# Mutating a minibinder against a head-tail adaptor protein

The most distinctive residue at this site on the head-tail adaptor protein is a tryptophan, set on a strand with lysines and arginines nearby and proline-containing segments beyond. The 93-residue minibinder meets this surface mainly with its first helix, helped by a strand. All structures here are computed, and each change in binding is a model's judgment of the interface rather than a measurement.

Target: MAKNLNPSRMTIKLDFGANDPTGKRNPNTGKQESAFKIKFTKWAGKWTLTQTQALNLAGAKIENAAVFFVRHDKRITSDLLIHWGKDEYTIEDITYDDGLPPDGFDLITCSKKVVDHG

Starting binder: SVIMEAYANKSEDVILDALDDIHHDLAQKGKREGLVVFVNPKIEKEGDGYKITFRLNAYEKDDELYEHMDERSIEFLERMKVVIELYIEKLNQ

Structure prediction before any mutation:
Amino acid sequence: MAKNLNPSRMTIKLDFGANDPTGKRNPNTGKQESAFKIKFTKWAGKWTLTQTQALNLAGAKIENAAVFFVRHDKRITSDLLIHWGKDEYTIEDITYDDGLPPDGFDLITCSKKVVDHG
Amino acid sequence: SVIMEAYANKSEDVILDALDDIHHDLAQKGKREGLVVFVNPKIEKEGDGYKITFRLNAYEKDDELYEHMDERSIEFLERMKVVIELYIEKLNQ
């Protein structure tokens, strides 16, 4: 992790949560409907991946990769989904930084969900 | 570090949300003055609530090491204690 991360770059707000069943079925597909339920939100920065970093993640089968950095928060676990606007992300890895100072940031490596046709 | 303590009689989740907002606001305020700001809170159960200890650090944007704070950075952080107090007052309402 870069030691000199700048917290002022943490300008986006991410929703952490899960998709919970609603008890309704989609009349077009017959499938159980789900709704995203926010558990908490965090200010975050989006890490700009180099072309090399993006290729390495794709080689590790993390396609449409995004990396977010946030202030360390024990509530963040890899089973959570992340929403940023209309986009949904799954957490692939969390790299923790526990040193003092100027530390306490976590890197969250994510895959952006691709919308299926049909 | 500039040290500040506060108390909140709220759940840990509510406090964690407030701390994220505090860090964001201080970081943005520091940016306007050319500073990089770190807020390292520690939460400890105390009585019916929590004691929150803030360890504040600020450095010039172009500082490569982030090892020593100059007087301007310390003075900025002393002003930020007032901002934190306002957040804590709102949290405790």

Each mutant is built on and compared with the baseline, meaning the best design so far.

## D17V+Y66D

D17V+Y66D is predicted to be very unfavorable for binding. Binder Asp17, on the first helix, forms a salt bridge with target Arg75, while loop residue Tyr66 only grazes target Asn4 and Pro102. The mutant has no reliable pose to inspect. Valine cannot pair with arginine and suits helices poorly, but the new charge at 66 could also be responsible.

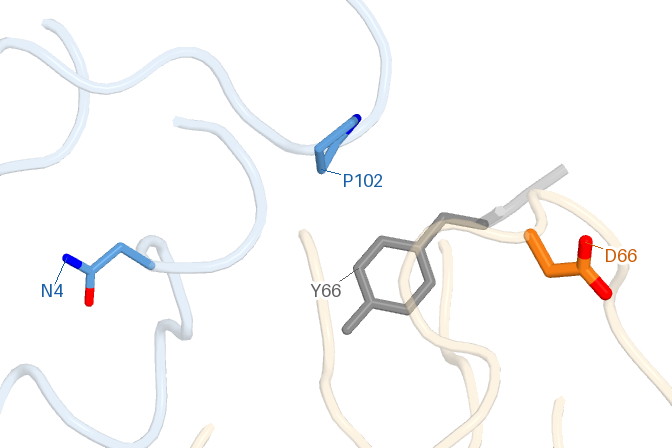
Y66D near target Asn4 and Pro102, with the old side chain gray, the new one orange and target residues blue. Here and below, any dashes link polar atoms that lie close in one sampled model; the text follows the consensus of the predictions, so the two can differ.

## L19Y+D20Q

With L19Y+D20Q, the binder underperforms the baseline in the prediction. On the first helix, Leu19 makes a backbone hydrogen bond to target Arg71, which Tyr19 merely brushes. Asp20 packs against target Lys42 and Trp43, forms a salt bridge with the lysine and hydrogen-bonds to the tryptophan's backbone. Neutral Gln20 keeps only the Lys42 packing. Binder Asn40 gains contacts with target Arg71 and Pro101, apparently too little compensation, though neither mutation is isolated.

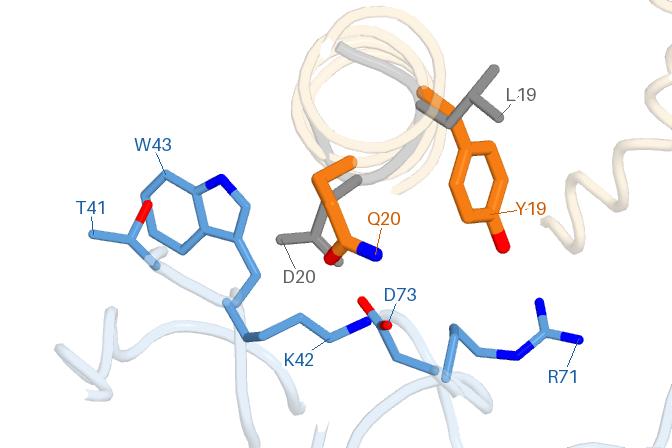
L19Y+D20Q with target Lys42, Trp43 and Arg71.

## A27D

Consider A27D, which is expected to worsen binding. Ala27, further along the helix, rests on target Pro7. Aspartate keeps that contact and adds a salt bridge to target Arg71, which sounds attractive. However, binder His23 loses its packing on Pro7 and Phe105, and binder Gln28 loses its hydrogen bond to the Ser8 backbone. My inference is that a larger, charged side chain here disturbs how the helix sits.

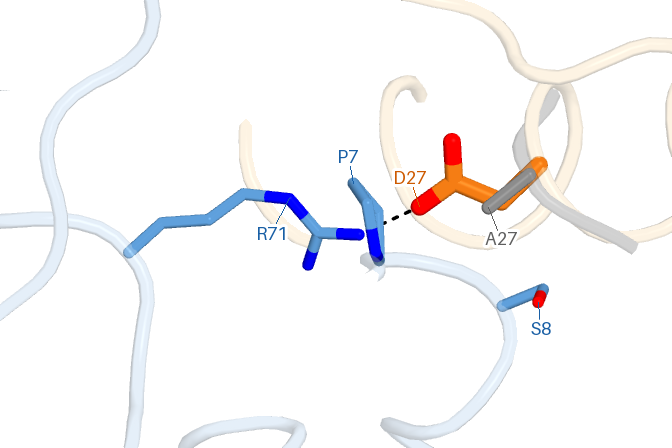
A27D with target Pro7, Ser8 and Arg71.

## D20F+H24M

The D20F+H24M variant is modelled to associate far less readily than the baseline. His24, a helical turn from Asp20, packs on target Trp43 and hydrogen-bonds to the Met10 backbone. No dependable pose emerges, but phenylalanine and methionine are poor substitutes for polar side chains that engage a lysine and exposed backbone. Either replacement could account for the drop.

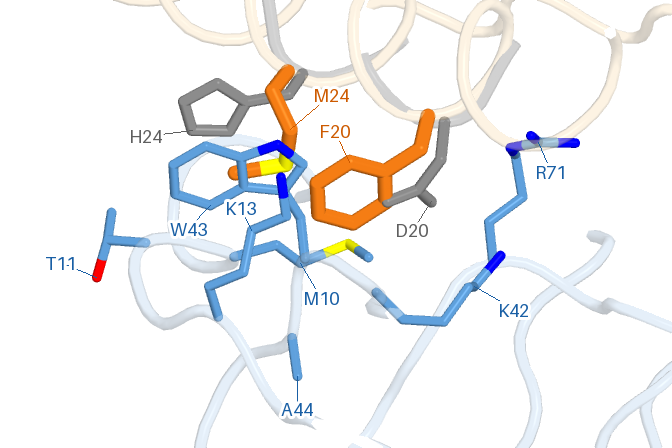
D20F+H24M laid onto the earlier design's pose, with target Met10, Lys42 and Trp43.

## L19I+H23F

Per the model, L19I+H23F probably leaves recognition of the target intact. Binder His23 packs on target Pro7, Arg71 and Phe105 and hydrogen-bonds to Arg71. Phenylalanine preserves the packing without the hydrogen bond. Ile19 loses the backbone bond to Arg71, while binder Asn40 gains a hydrogen bond to target Asp103. The bonds to Arg71 look dispensable, or at least replaceable. The starting design remains the baseline.

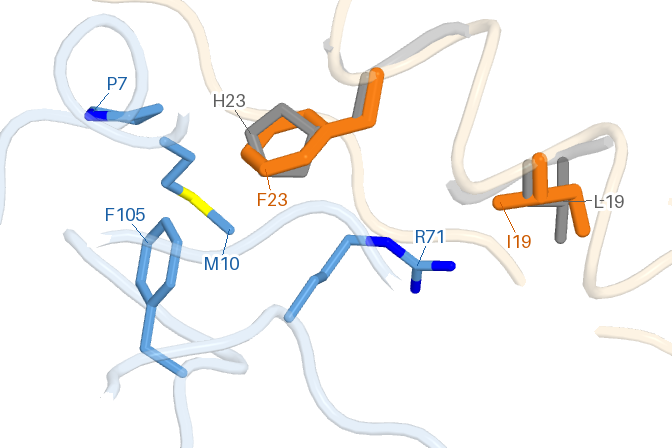
L19I+H23F with target Pro7, Arg71 and Phe105.

## D21E

The likely effect of D21E is that predicted binding gets stronger. Binder Asp21, on the first helix, forms a salt bridge with target Lys13 and a hydrogen bond with Trp43, and glutamate does exactly the same, so the contacts alone don't explain the gain. The extra methylene may let the carboxylate reach its partners more comfortably, and glutamate generally suits helices better. D21E joins the baseline.

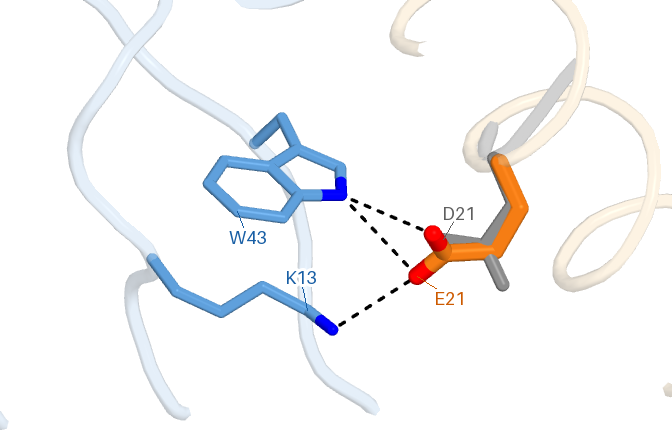
D21E with target Lys13 and Trp43.

## E21I+L65Y

E21I+L65Y is computed to be strongly unfavorable for binding. Isoleucine gives up both the salt bridge to target Lys13 and the hydrogen bond to Trp43, finding no lasting contact in exchange. In the binder's loop, Leu65 only skims target Lys3, and Tyr65 has no consistent partner. Losing the carboxylate is the more plausible cause, although the mutations come together.

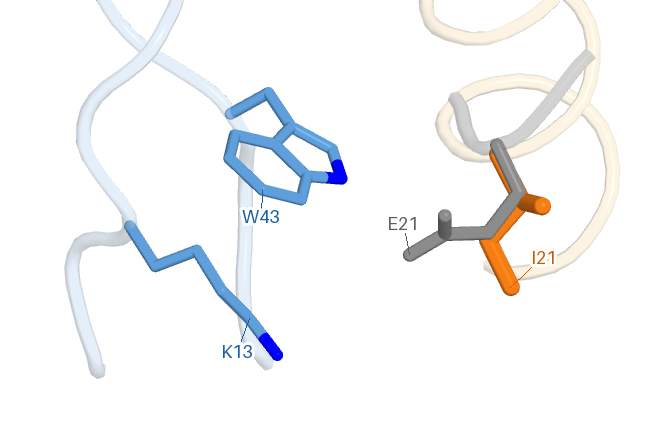
E21I with target Lys13 and Trp43.

## H23Q+E85K

With H23Q+E85K, the binder outperforms the baseline in the model. Gln23 still packs on target Arg71 but drops the histidine's hydrogen bond to it and its Pro7 contact, while Val36, on a binder strand, now packs on Pro7. Position 85, on the second helix, makes no persistent target contact as glutamate or lysine. The contacts offer no clear explanation, and neither mutation can claim the credit alone. Both are carried forward.

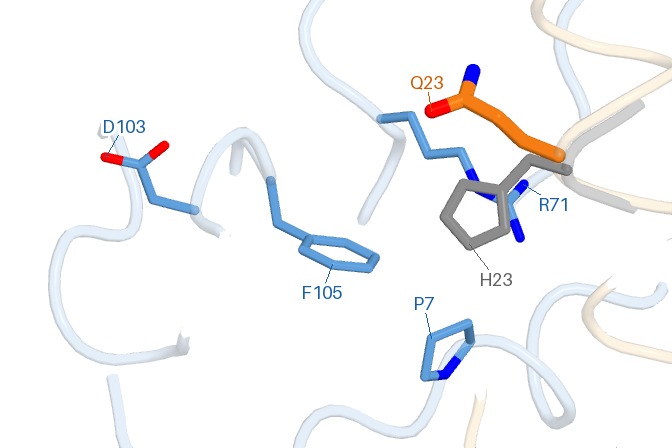
H23Q with target Pro7, Arg71 and Phe105.

## E12W

Consider E12W, which is predicted to worsen binding sharply. Glu12, near the start of the first helix, packs on target Lys74 and forms a salt bridge with it. Tryptophan finds no stable contact. Far along the interface, binder Val36 comes off target Pro7 and binder Phe38 comes off Phe105, although Asp20 regains packing on Trp43. This suggests the charge pair helps position the whole binder.

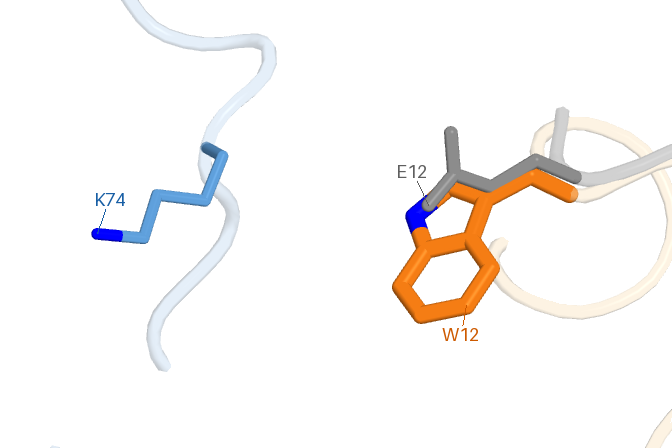
E12W with target Lys74.

## D17W+N57F

The D17W+N57F variant is modelled to associate about as readily as the baseline. Trp17 surrenders the salt bridge to target Arg75 and just brushes Thr41. On a binder strand, Phe57 packs on target Pro101 where Asn57 packed on Pro102. Binder Asn40 also gains packing on target Leu100, and the binder's own Lys42 pairs with target Asp98. These gains may offset a loss, but the Arg75 bridge is evidently not essential here. Neither mutation is kept.

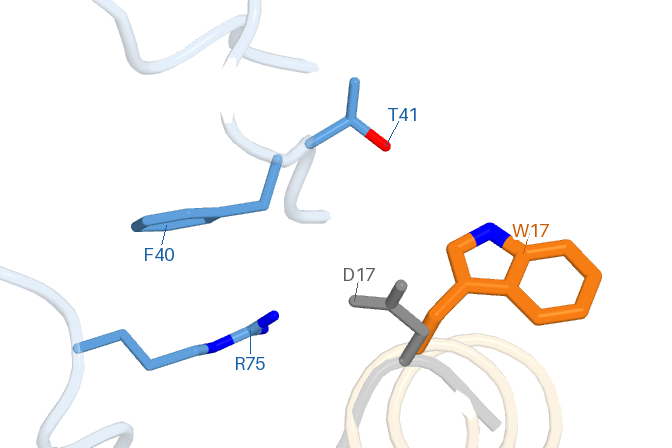
D17W with target Phe40, Thr41 and Arg75.

## D20M

Per the model, D20M probably impairs recognition of the target severely. This time Asp20 changes alone, and no credible pose results. Methionine might pack along target Lys42, but it cannot pair with that charge and is a weak hydrogen-bond partner for the Trp43 backbone. The short carboxylate, which does both jobs, appears to anchor the helix.

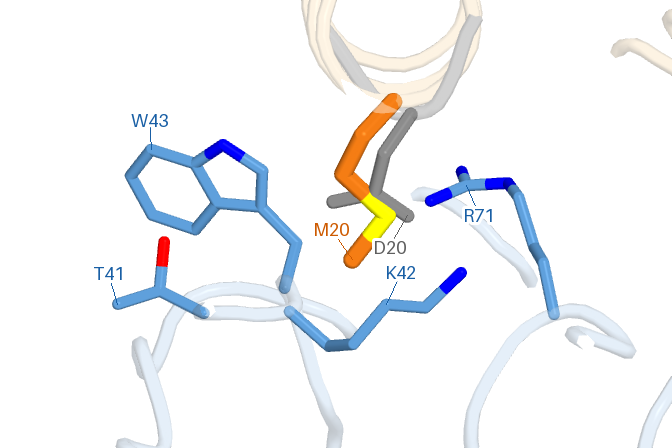
D20M laid onto the earlier design's pose, with target Lys42 and Trp43.

## K31L

The likely effect of K31L is that predicted binding gets neither stronger nor weaker. Lys31, at the far end of the first helix, packs on target Ser8, and leucine does too. The contact presumably relies on the hydrocarbon part of the side chain more than its charge. Lysine stays.

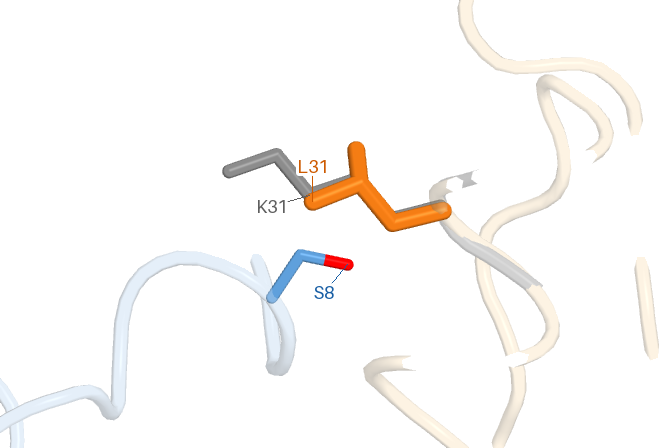
K31L with target Ser8.

## A27K

A27K is computed to be highly unfavorable for binding. The alanine that sat against target Pro7 becomes long and positive, and the model cannot settle on a pose. Repulsion from target Arg71 may contribute, but negative aspartate also did worse here. The explanation that fits both is that this spot prefers a small, uncharged side chain.

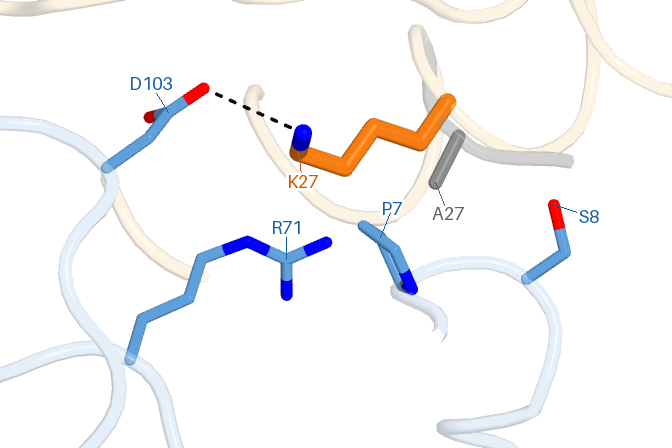
A27K with target Pro7, Ser8, Arg71 and Asp103.

## N40E

With N40E, the binder performs like the baseline in the prediction. Asn40, in a binder loop, packs on target Pro102, whereas glutamate sits close to the like charge of target Asp103. You might expect a penalty, but none is apparent, perhaps because a flexible, solvated loop can accommodate it. The mutation is not kept.

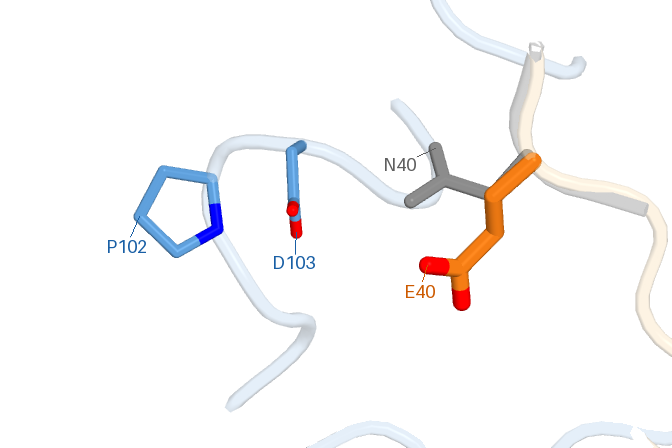
N40E with target Pro102 and Asp103.

## D17E+D20S

Consider D17E+D20S, which is expected to make binding much worse. No trustworthy pose emerges. Glu17 retains the charge that paired with target Arg75, while Ser20 is shorter than aspartate and has no charge to offer target Lys42. Since position 17 tolerated tryptophan in another pair and D20M was damaging alone, Ser20 is the likelier cause.

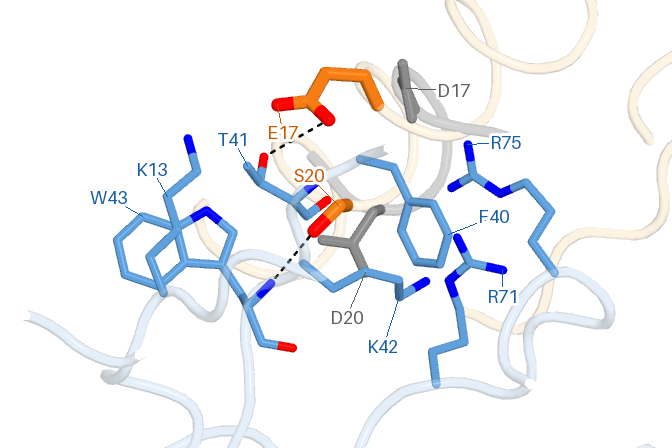
D17E+D20S with target Lys42, Trp43 and Arg75.

## Q23M+L65Y

The Q23M+L65Y variant is modelled to associate about as readily as the baseline. Met23 packs on target Arg71 as glutamine does and adds a backbone hydrogen bond to it, while Tyr65 lightly touches target Lys3. Position 23 seems to accept varied side chains that lie against the arginine. The tolerance of Tyr65 also points to Ile21 as the problem in E21I+L65Y. The baseline is unchanged.

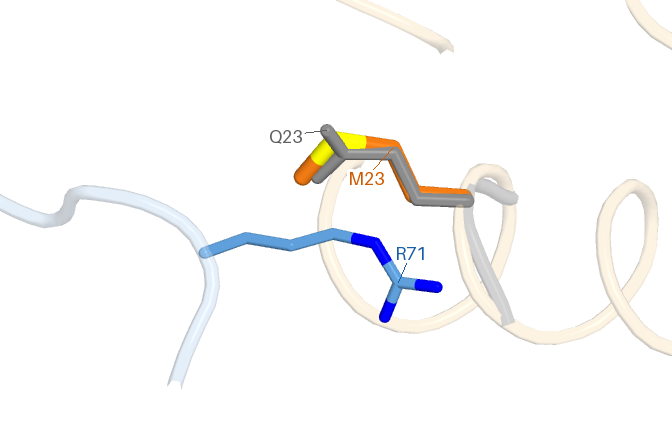
Q23M with target Arg71.

## Q28M+V82Q

Per the model, Q28M+V82Q probably enhances recognition of the target. Met28 trades the glutamine's hydrogen bond to the target Ser8 backbone for packing on Ser8 and Thr11, and binder Lys31 now hydrogen-bonds to that backbone instead. Position 82, on the second helix, has no regular target contact before or after. Added packing with the backbone still satisfied is a reasonable explanation, but an indirect contribution from V82Q cannot be excluded. Both mutations are kept.

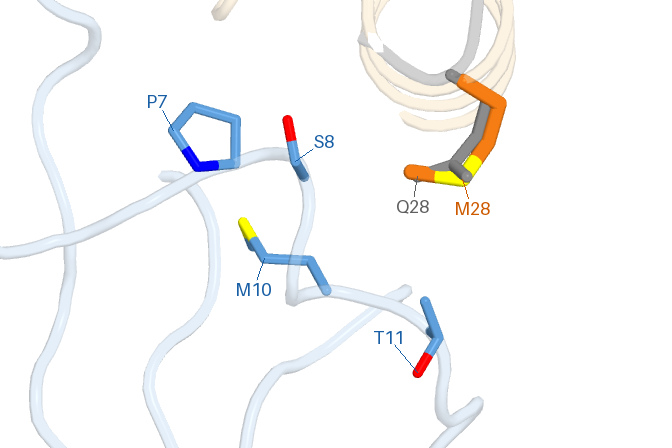
Q28M with target Pro7, Ser8, Met10 and Thr11.

## The resulting binder

The best design overall carries D21E+H23Q+Q28M+V82Q+E85K. It is predicted to bind far better than the start, and its modelled interface is confident.

Final binder: SVIMEAYANKSEDVILDALDEIQHDLAMKGKREGLVVFVNPKIEKEGDGYKITFRLNAYEKDDELYEHMDERSIEFLERMKQVIKLYIEKLNQ

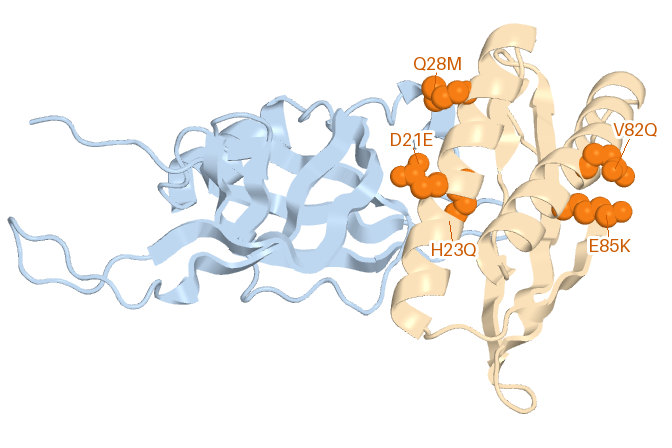
The final complex, with the target pale blue, the binder pale orange and side chains that differ from the start shown as orange spheres.

## What this target wants from a binder

The predictions favor a helix that presents carboxylates to the target's lysines. Keep binder Asp20 for Lys42 and the Trp43 backbone, and Glu12 for Lys74. At 21, glutamate is preferred over aspartate for engaging Lys13 and Trp43. Binder Asp17 pairs with target Arg75 but appears more negotiable. His24 bridges target Trp43 and the Met10 backbone, though it was never changed alone.

Further along, the predictions favor close packing: small Ala27 against target Pro7 and, with less certainty, Met28 against Ser8 and Thr11. Binder Val36 and Phe38 supply hydrophobic contact with Pro7, and Phe38 also reaches Pro102 and Phe105. Binder positions 23, 31 and 40 tolerate some variety.

Avoid replacing the acids at 12, 20 and 21 with uncharged side chains, and avoid larger, charged residues at 27, even one that offers a new salt bridge.